Target, ubiquitin: MYINITVDLSRYQRKTLDLRVSDRQPVKQLIRTVWTIAGIQKAPRSGYWVRVENKEQMIRGFDILGDKRISDGDKLTVL

Starting antibody Fv: VH: QITLKESGPTLVKPTQTLTLTCTFSGFSVDEEGVEVSWIRQPPGKALEWLASIVWSDTQIYNPSLKSRLTVTKDTSKNQVVLTMTNMDPVDTATYYCARLLFDAFAYWGQGTLVTVSS VL: DIQMTQSPSSLSTSVGDRVTITCRASQDIDDFLAWYQQKPGKAPKLLIYDATSLHSGVASRFSGSGSGTDFTFTISSLQPEDVATYFCQQYFRGRSTFGQGTKLEIK

The predicted pose of the binder on its target:
């Protein structure tokens, strides 16, 4: 299913993105999408690690968003 | 300059417990995004992943060996420690520690050969 | 566990030749696959991650392709320093397993 999430890119000096994405994709695919949209040239500093700020949860490149219960309104920070 | 170095005994008797230490330079084991794994390679055979520990202290074990393995972190010494119980001659291998990046093993220690024999 | 079947087990070829090594996964692993080089007495060196992405500092003659169950590693033009064992690793859902390796030699 599709979910509405917020992705914080302040560690990469970019504005926060509001995205509607499939919850069946892995985190590494989300990061690829975000990098393309934000025009970030450097590889992610910490690989594919992402913090779910409102849930105090960490997710990683091979995690599937929906399987980790990422849902509408979640706020993600790429590390 | 990221480096990892394994240390511990090179000879262990059957049934004894092996303790190996991985010491890091160029990063802190507590840094966000850091994950360290232990991998072994028996002579002439494929690599086998043993265990991983994440900066948040989450531990992940190979299910086939989980009852014999403990991985811990010592932040004050910038080290990760592997303990493997009930050693057997089939456990003779070179043991590596490695740091992950993009979920792959990007940085490796030089390895330490552990021989298990009477 | 996901089994990785690597072929060939050994390969002998000439400097300048194109080298191709394959790995097959026992189930769909998407693109969660890495390739490593290991020289005798040395730790493995990461060459390729995510099936196709070249790791930093790795020569451009190395490449990878594939997704799902069938993966290919290629050296476009073999160099003398490429004599090593090469192996794949899957990391689908974090449960890493490795291929048995391909020993690459120069005729």
């Amino acid at each position: 299913m599709y979910i509405n999430i917020t992705v914080d890119l302040s560690r990469y000096q970019r504005k926060t993105l509001d995205l509607r994405v499939s919850d069946r994709q892995p985190v590494k695919q989300l990061i690829r999408t975000v990098w393309t949209i934000a025009g970030i040239q450097k590889a992610p500093r910490s690989g594919y690690w992402v913090r779910v700020e409102n849930k105090e949860q960490m997710i990683r490149g091979f995690d599937i968003l929906g399987d980790k219960r990422i849902s509408d309104g979640d706020k993600l920070t790429v590390l | 300059q990221i480096t990892l170095k394994e240390s511990g005994p090179t000879l262990v008797k059957p049934t004894q417990t092996l303790t190996l230490t991985c010491t890091f330079s160029g990063f802190s084991v507590d840094e966000e995004g850091v994950e360290v794994s232990w991998i072994r390679q028996p002579p002439g055979k494929a690599l086998e992943w043993l265990a991983s520990i994440v900066w948040s202290d989450t531990q992940i074990y190979n299910p086939s060996l989980k009852s014999r393995l403990t991985v811990t972190k010592d932040t004050s010494k910038n080290q990760v420690v592997l303990t493997m119980t009930n050693m057997d001659p089939v456990d003779t291998a070179t043991y590596y520690c490695a740091r992950l990046l993009f979920d792959a093993f990007a940085y490796w220690g030089q390895g330490t050969l552990v021989t298990v024999s009477s | 566990d996901i089994q990785m079947t690597q072929s060939p087990s050994s390969l002998s070829t000439s400097v300048g030749d194109r080298v191709t090594i394959t790995c097959r996964a026992s189930q769909d692993i998407d693109d969660f696959l890495a390739w490593y080089q290991q020289k005798p007495g040395k730790a493995p060196k990461l060459l390729i991650y995510d099936a196709t992405s070249l790791h930093s500092g790795v020569a451009s003659r190395f490449s990878g392709s594939g997704s799902g169950t069938d993966f290919t590693f290629t050296i476009s033009s073999l160099q003398p320093e490429d004599v090593a064992t090469y192996f794949c690793q899957q990391y689908f859902r974090g449960r890493s397993t490795f291929g048995q390796g391909t020993k690459l030699e120069i005729k």

All structures and outcomes here are computed predictions, and none has been measured in an experiment.

## Design 1: L:Phe32

L:Phe32→Ser makes no appreciable predicted difference, so the starting design remains the baseline. (Each chain is numbered sequentially; H: and L: mark the heavy and light chains, and target residues have no prefix.) In CDR-L1, the ring rests against Pro26, Lys28 and Phe62. Serine instead hydrogen-bonds to Lys28, which may offset the lost packing.

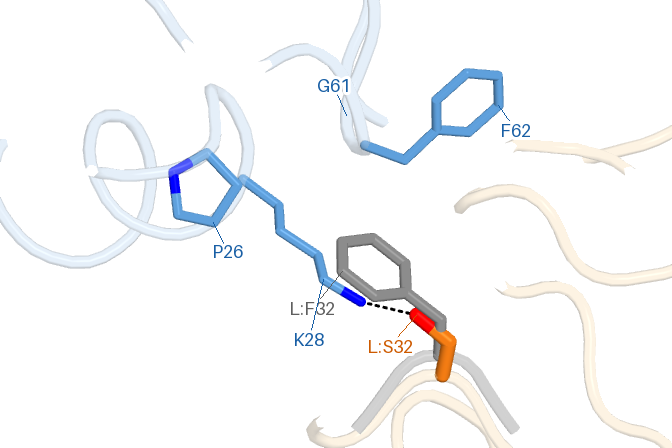
L:Phe32→Ser, with the old side chain in gray, the new one in orange, and target Pro26, Lys28 and Phe62 in blue. Each close-up shows one of several predicted models, with close polar atoms joined by dashes; only those that persist from model to model count as bonds in the text.

## Design 2: H:Glu35, H:Phe102, L:Tyr91

Combining H:Glu35→Gly, H:Phe102→Tyr and L:Tyr91→Phe brings a large predicted loss. In the baseline, H:Glu35 forms a salt bridge with target Arg60, H:Phe102 in CDR-H3 lies against Pro44, Gly47 and Tyr48, and L:Tyr91 grazes Phe62. The variant cannot be placed reliably on the target, so its contacts are unknown, and no single substitution can be blamed.

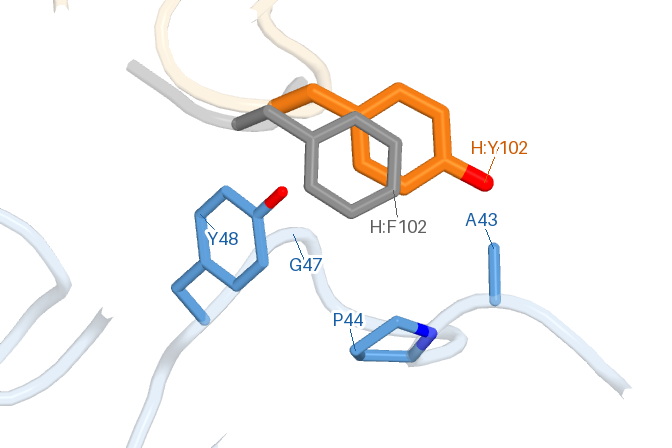
H:Phe102→Tyr beside target Pro44, Gly47 and Tyr48.

## Design 3: H:Phe102, L:Phe32, L:Arg93

H:Phe102→Gly, L:Phe32→Ser and L:Arg93→Asn together produce a large predicted loss. They remove aromatic packing from both chains, along with the charge that pairs L:Arg93 with Asp67. The modelled complex is too uncertain to show what replaces these contacts.

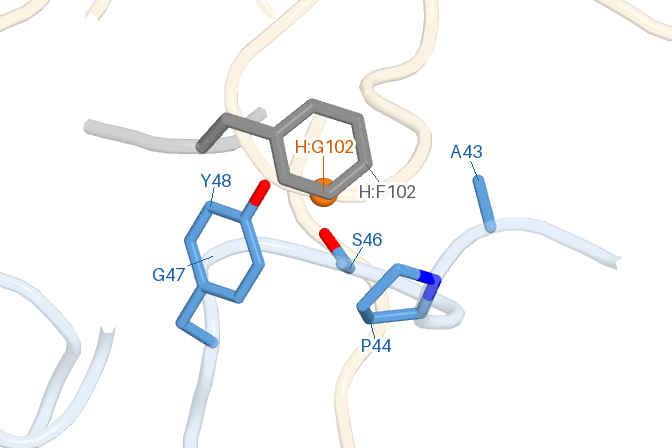
H:Phe102→Gly beside target Pro44, Ser46, Gly47 and Tyr48.

## Design 4: H:Trp55, H:Leu101, L:Phe32

H:Trp55→Phe, H:Leu101→Tyr and L:Phe32→Ser yield a predicted gain, and all enter the baseline. The smaller ring at H:55 in CDR-H2 still meets Trp49 and Met58. Where leucine only skims Ser46 and Gly47, H:Tyr101 sits against Gly47 and hydrogen-bonds to the Pro44 backbone. L:Ser32 again trades packing for a hydrogen bond to Lys28. The tyrosine may outweigh losses elsewhere, including the L:Arg93 salt bridge to Asp67, but its effect is not isolated.

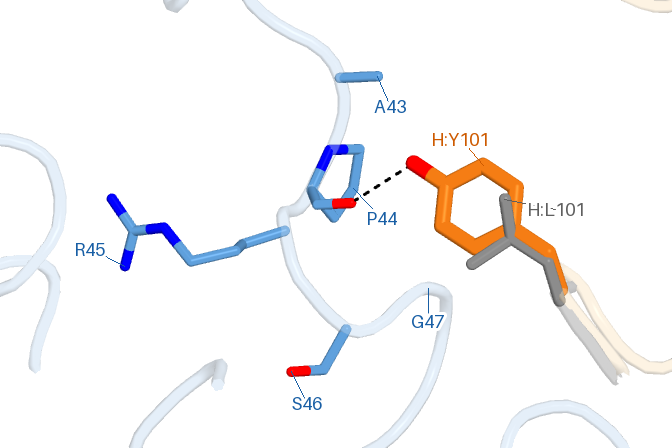
H:Leu101→Tyr beside target Pro44, Ser46 and Gly47.

## Design 5: H:Phe102, H:Asp103

Pairing H:Phe102→Leu with H:Asp103→Gly gives a predicted loss. Leucine keeps the contacts with Pro44, Gly47 and Tyr48, whereas glycine gives up the aspartate's salt bridge to target Arg60 and its contact with Phe62. The missing acid is a plausible cause, though leucine may contribute.

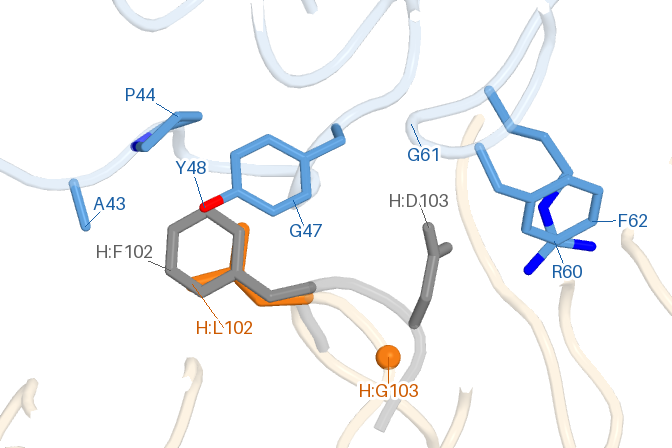
H:Phe102→Leu and H:Asp103→Gly with target Pro44, Tyr48, Arg60 and Phe62.

## Design 6: H:Ile60

H:Ile60→Arg, in CDR-H2, is a predicted gain and is carried forward. Isoleucine hardly reaches the target's own Arg60, and the new arginine puts a like charge near it, which would normally be unfavorable. H:Asp103 recovers a hydrogen bond to the Phe62 backbone that was lost in design 4, so the benefit may be indirect. The local contacts do not explain it.

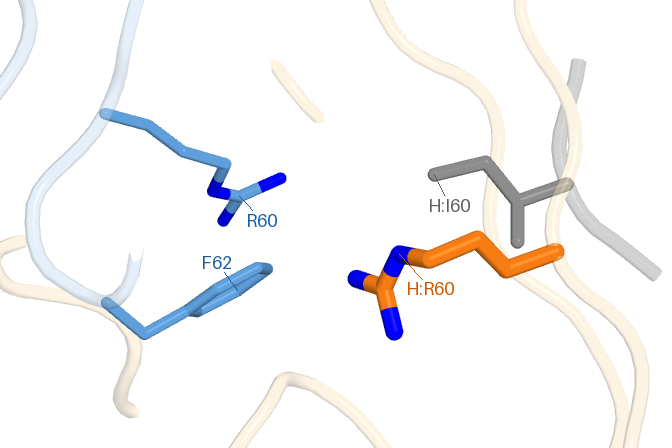
H:Ile60→Arg near target Arg60 and Phe62.

## Design 7: H:Phe102, L:Arg93

With H:Phe102→Arg and L:Arg93→Thr, the prediction is essentially unchanged, and the baseline stands. Arginine loses Pro44 but stays against Gly47 and Tyr48, perhaps because its flat guanidinium group can stand in for a ring. In CDR-L3, L:Arg93 has only glancing contact with Phe62, Ile64 and Asp67, and threonine still brushes Phe62.

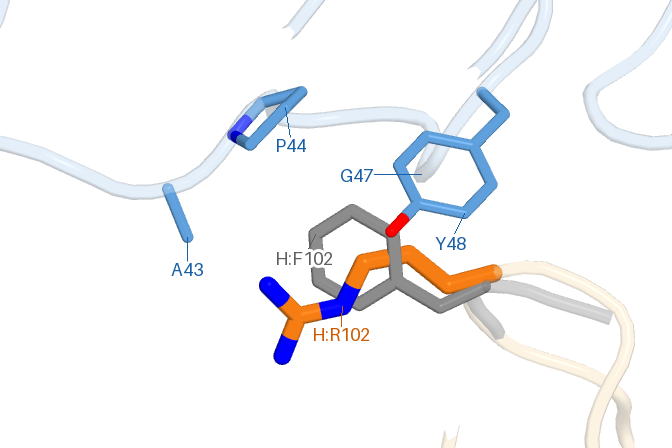
H:Phe102→Arg beside target Pro44, Gly47 and Tyr48.

## Design 8: H:Phe102, L:Phe92, L:Arg93

H:Phe102→Gly, L:Phe92→Tyr and L:Arg93→Thr lead to a large predicted loss. Glycine makes a backbone hydrogen bond to Ser46 but cannot cover Pro44, Gly47 and Tyr48 as the ring does. The new light-chain residues merely graze Phe62. Since L:Thr93 is tolerated in design 7, suspicion falls mainly on the glycine.

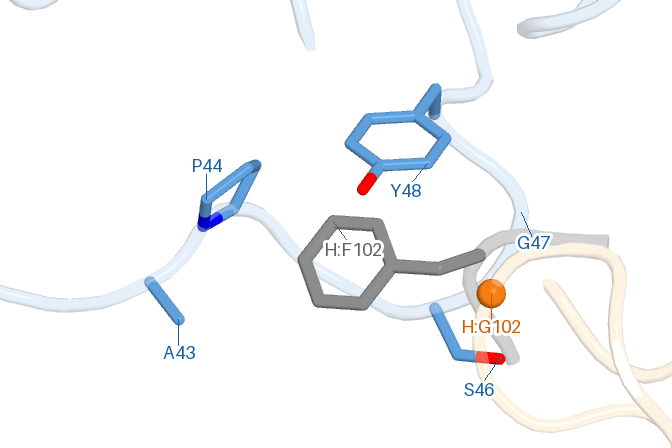
H:Phe102→Gly with target Pro44, Ser46, Gly47 and Tyr48.

## Design 9: H:Val54

H:Val54→Ala leaves the prediction about level and is not adopted here. Alanine still touches Trp49, suggesting that a methyl group suffices at this CDR-H2 position. Nearby, H:Ser56 comes against Met58 and H:Arg60 against Phe62, without a clear net benefit.

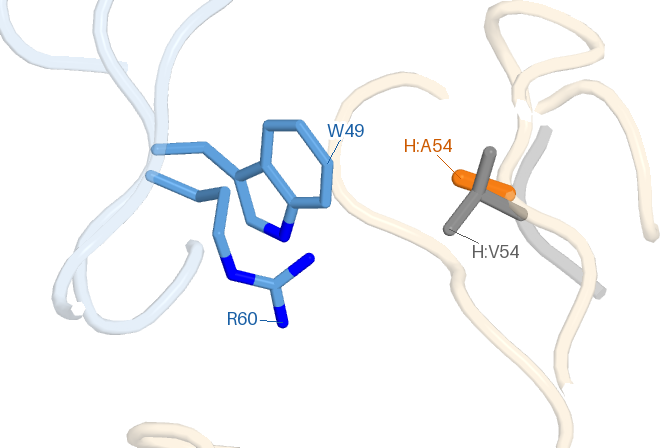
H:Val54→Ala near target Trp49 and Arg60.

## Design 10: H:Asp103

H:Asp103→Trp causes a large predicted loss. The indole spreads over target Tyr48, Arg60, Gly61 and Phe62, but the salt bridge to Arg60 and the hydrogen bond to the Phe62 backbone disappear. Read alongside design 5, this suggests that the site needs the carboxylate's polar interactions, which extra surface contact does not replace.

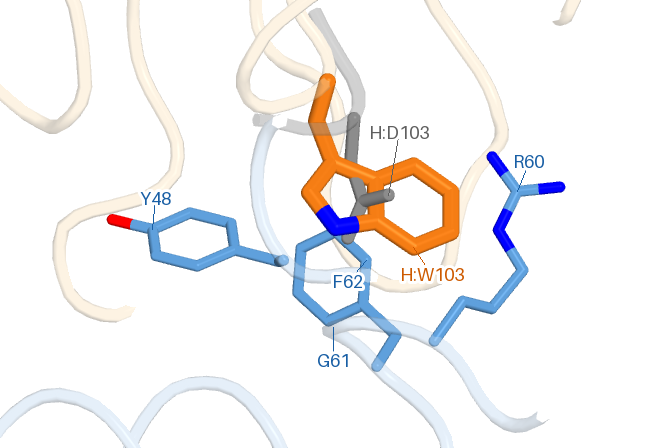
H:Asp103→Trp among target Tyr48, Arg60, Gly61 and Phe62.

## Design 11: H:Glu32, H:Tyr101

For H:Glu32→Tyr with H:Tyr101→Ser, the result is a large predicted loss. In CDR-H1, the glutamate's salt bridge to Arg51 gives way to a neutral hydrogen bond and packing. Serine at H:101 makes no lasting contact, where tyrosine reaches Pro44, Ser46 and Gly47. Either substitution, or both, could be responsible.

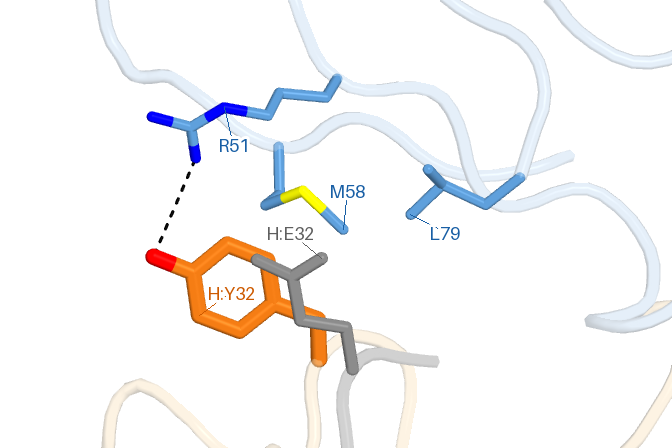
H:Glu32→Tyr near target Arg51, Met58 and Leu79.

## Design 12: L:Asp31

L:Asp31→Glu registers a predicted loss. Aspartate forms salt bridges with Lys28 and Arg32 on the target's helix. Glutamate keeps the bridge to Arg32 but only leans against Lys28. The charge is the same, so the extra methylene probably moves the carboxylate out of position.

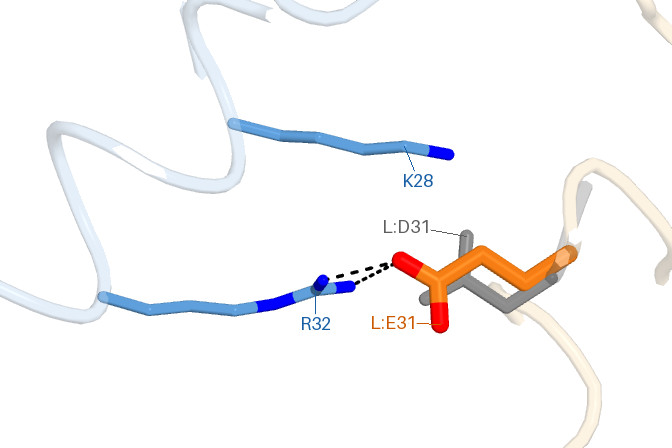
L:Asp31→Glu beside target Lys28 and Arg32.

## Design 13: L:Phe92

On its own, L:Phe92→Tyr is predicted to be neutral and is not kept. Neither ring holds a steady contact with the target, so the added hydroxyl seems to matter little. This strengthens the inference that H:Gly102 drives the loss in design 8.

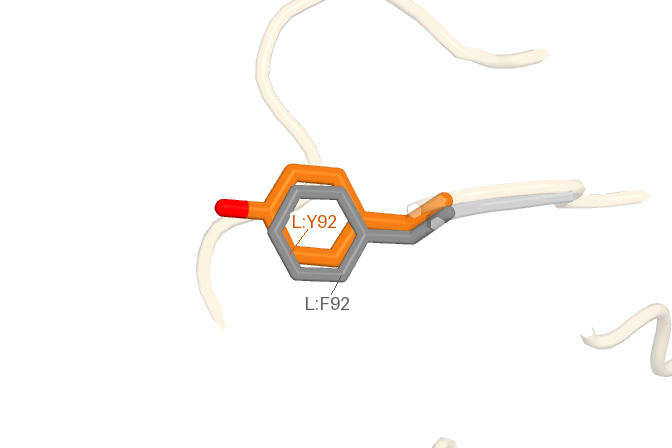
L:Phe92→Tyr, with no target residue close enough to draw.

## Design 14: H:Phe102

H:Phe102→Ile comes out as a predicted loss. Isoleucine retains Gly47 and Tyr48 but misses Pro44, and neighboring H:Asp103 loses its hydrogen bond to the Phe62 backbone. Arginine also misses Pro44 in design 7 without evident cost, so the likelier problem is isoleucine's branched, nonplanar shape or its effect on the neighbor.

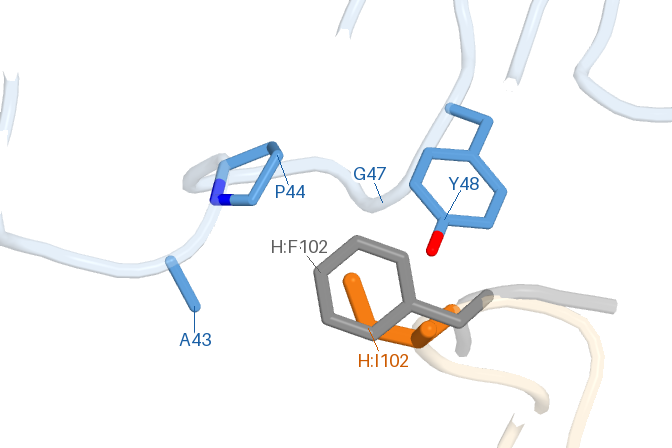
H:Phe102→Ile beside target Pro44, Gly47 and Tyr48.

## Design 15: H:Val54, L:Ser32

H:Val54→Ala and L:Ser32→Phe deliver a predicted gain, and both join the baseline. The restored ring exchanges serine's hydrogen bond to Lys28 for packing across Pro26, Lys28, Gly61 and Phe62. Alanine stays against Trp49, and the extra CDR-H2 contacts of design 9 return, while H:Tyr101 loses its hold on Pro44 and Ser46. Alanine alone is neutral, which points to the ring. Yet ring and serine are equivalent in design 1, so its benefit appears to depend on the surrounding substitutions.

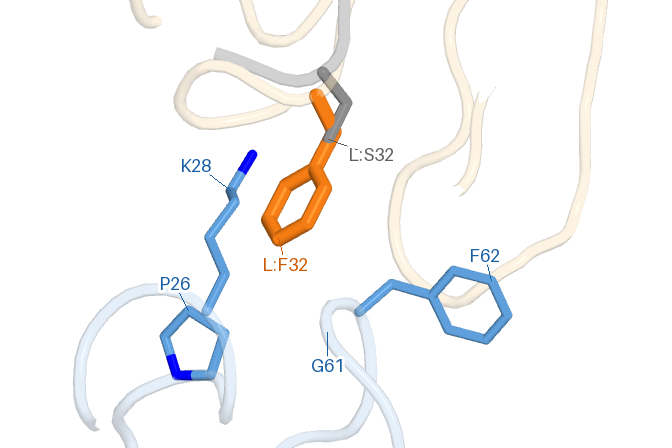
L:Ser32→Phe with target Pro26, Lys28, Gly61 and Phe62.

## Design 16: L:Tyr91

L:Tyr91→Trp results in a predicted loss. The larger CDR-L3 ring presses against Phe62, which tyrosine only skims. However, H:Asp103 loses its hydrogen bond to that residue's backbone, and H:Ser56 parts from Met58. The added bulk may disturb the heavy chain's fit.

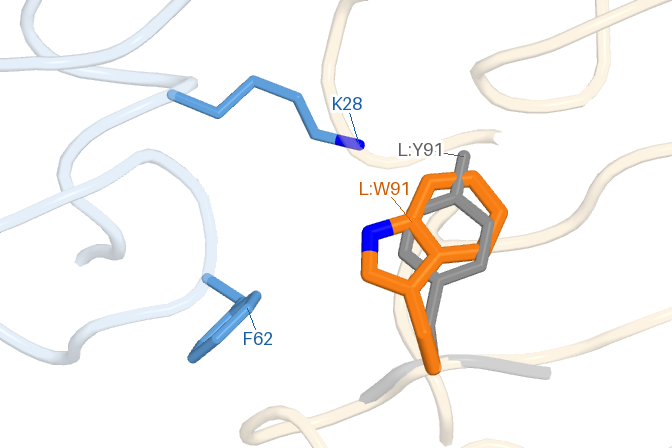
L:Tyr91→Trp near target Lys28 and Phe62.

## Design 17: L:Asp50

With L:Asp50→Gln, in CDR-L2, a loss is predicted. Glutamine preserves the packing against Lys28 and Tyr48 and the hydrogen bond to Tyr48. The salt bridges to Lys28 and Arg32, however, are replaced by a hydrogen bond to Arg32, suggesting that the negative charge itself matters.

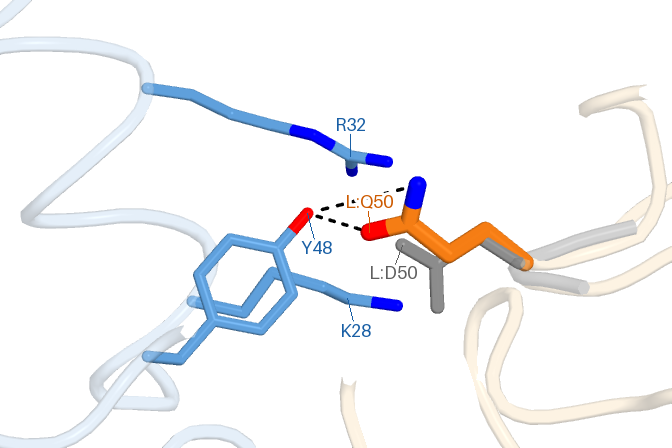
L:Asp50→Gln beside target Lys28, Arg32 and Tyr48.

## What the predictions favor

The best overall is design 15: VH: QITLKESGPTLVKPTQTLTLTCTFSGFSVDEEGVEVSWIRQPPGKALEWLASIAFSDTQRYNPSLKSRLTVTKDTSKNQVVLTMTNMDPVDTATYYCARLYFDAFAYWGQGTLVTVSS VL: DIQMTQSPSSLSTSVGDRVTITCRASQDIDDFLAWYQQKPGKAPKLLIYDATSLHSGVASRFSGSGSGTDFTFTISSLQPEDVATYFCQQYFRGRSTFGQGTKLEIK

It carries H:Val54→Ala, H:Trp55→Phe, H:Ile60→Arg and H:Leu101→Tyr, with the light chain back at its starting sequence. It shows a large predicted gain over the start, and its interface is modelled with confidence.

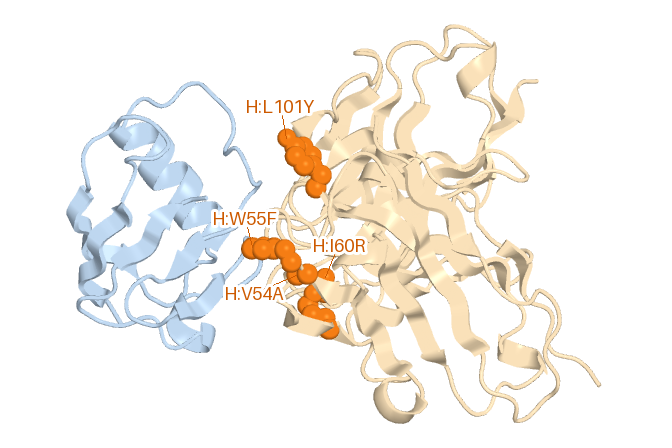
The whole final complex, with the target in pale blue, the binder in pale orange and side chains that differ from the start as orange spheres.

The predictions favor well-placed acids facing the target's basic residues. The clearest cases are H:Asp103 against target Arg60, and L:Asp31 and L:Asp50 against Lys28 and Arg32. H:Glu32 pairs with Arg11 and Arg51, and H:Glu35 with target Arg60, though neither is tested alone.

They also favor a large side chain with a flat face at H:102, over Gly47 and Tyr48: phenylalanine serves, and arginine appears tolerated. In the final setting, phenylalanine is preferred at L:32, against Pro26 and Phe62. A small nonpolar residue at H:54 and an aromatic at H:55 suit the surface around Trp49. H:Arg60 is favored despite the nearby like charge, while the separate value of H:Tyr101 remains uncertain.

The predictions argue against removing the interface acids, lengthening L:Asp31, placing glycine or isoleucine at H:102, and introducing tryptophan at H:103 or L:91, where more packing comes at the expense of polar contacts.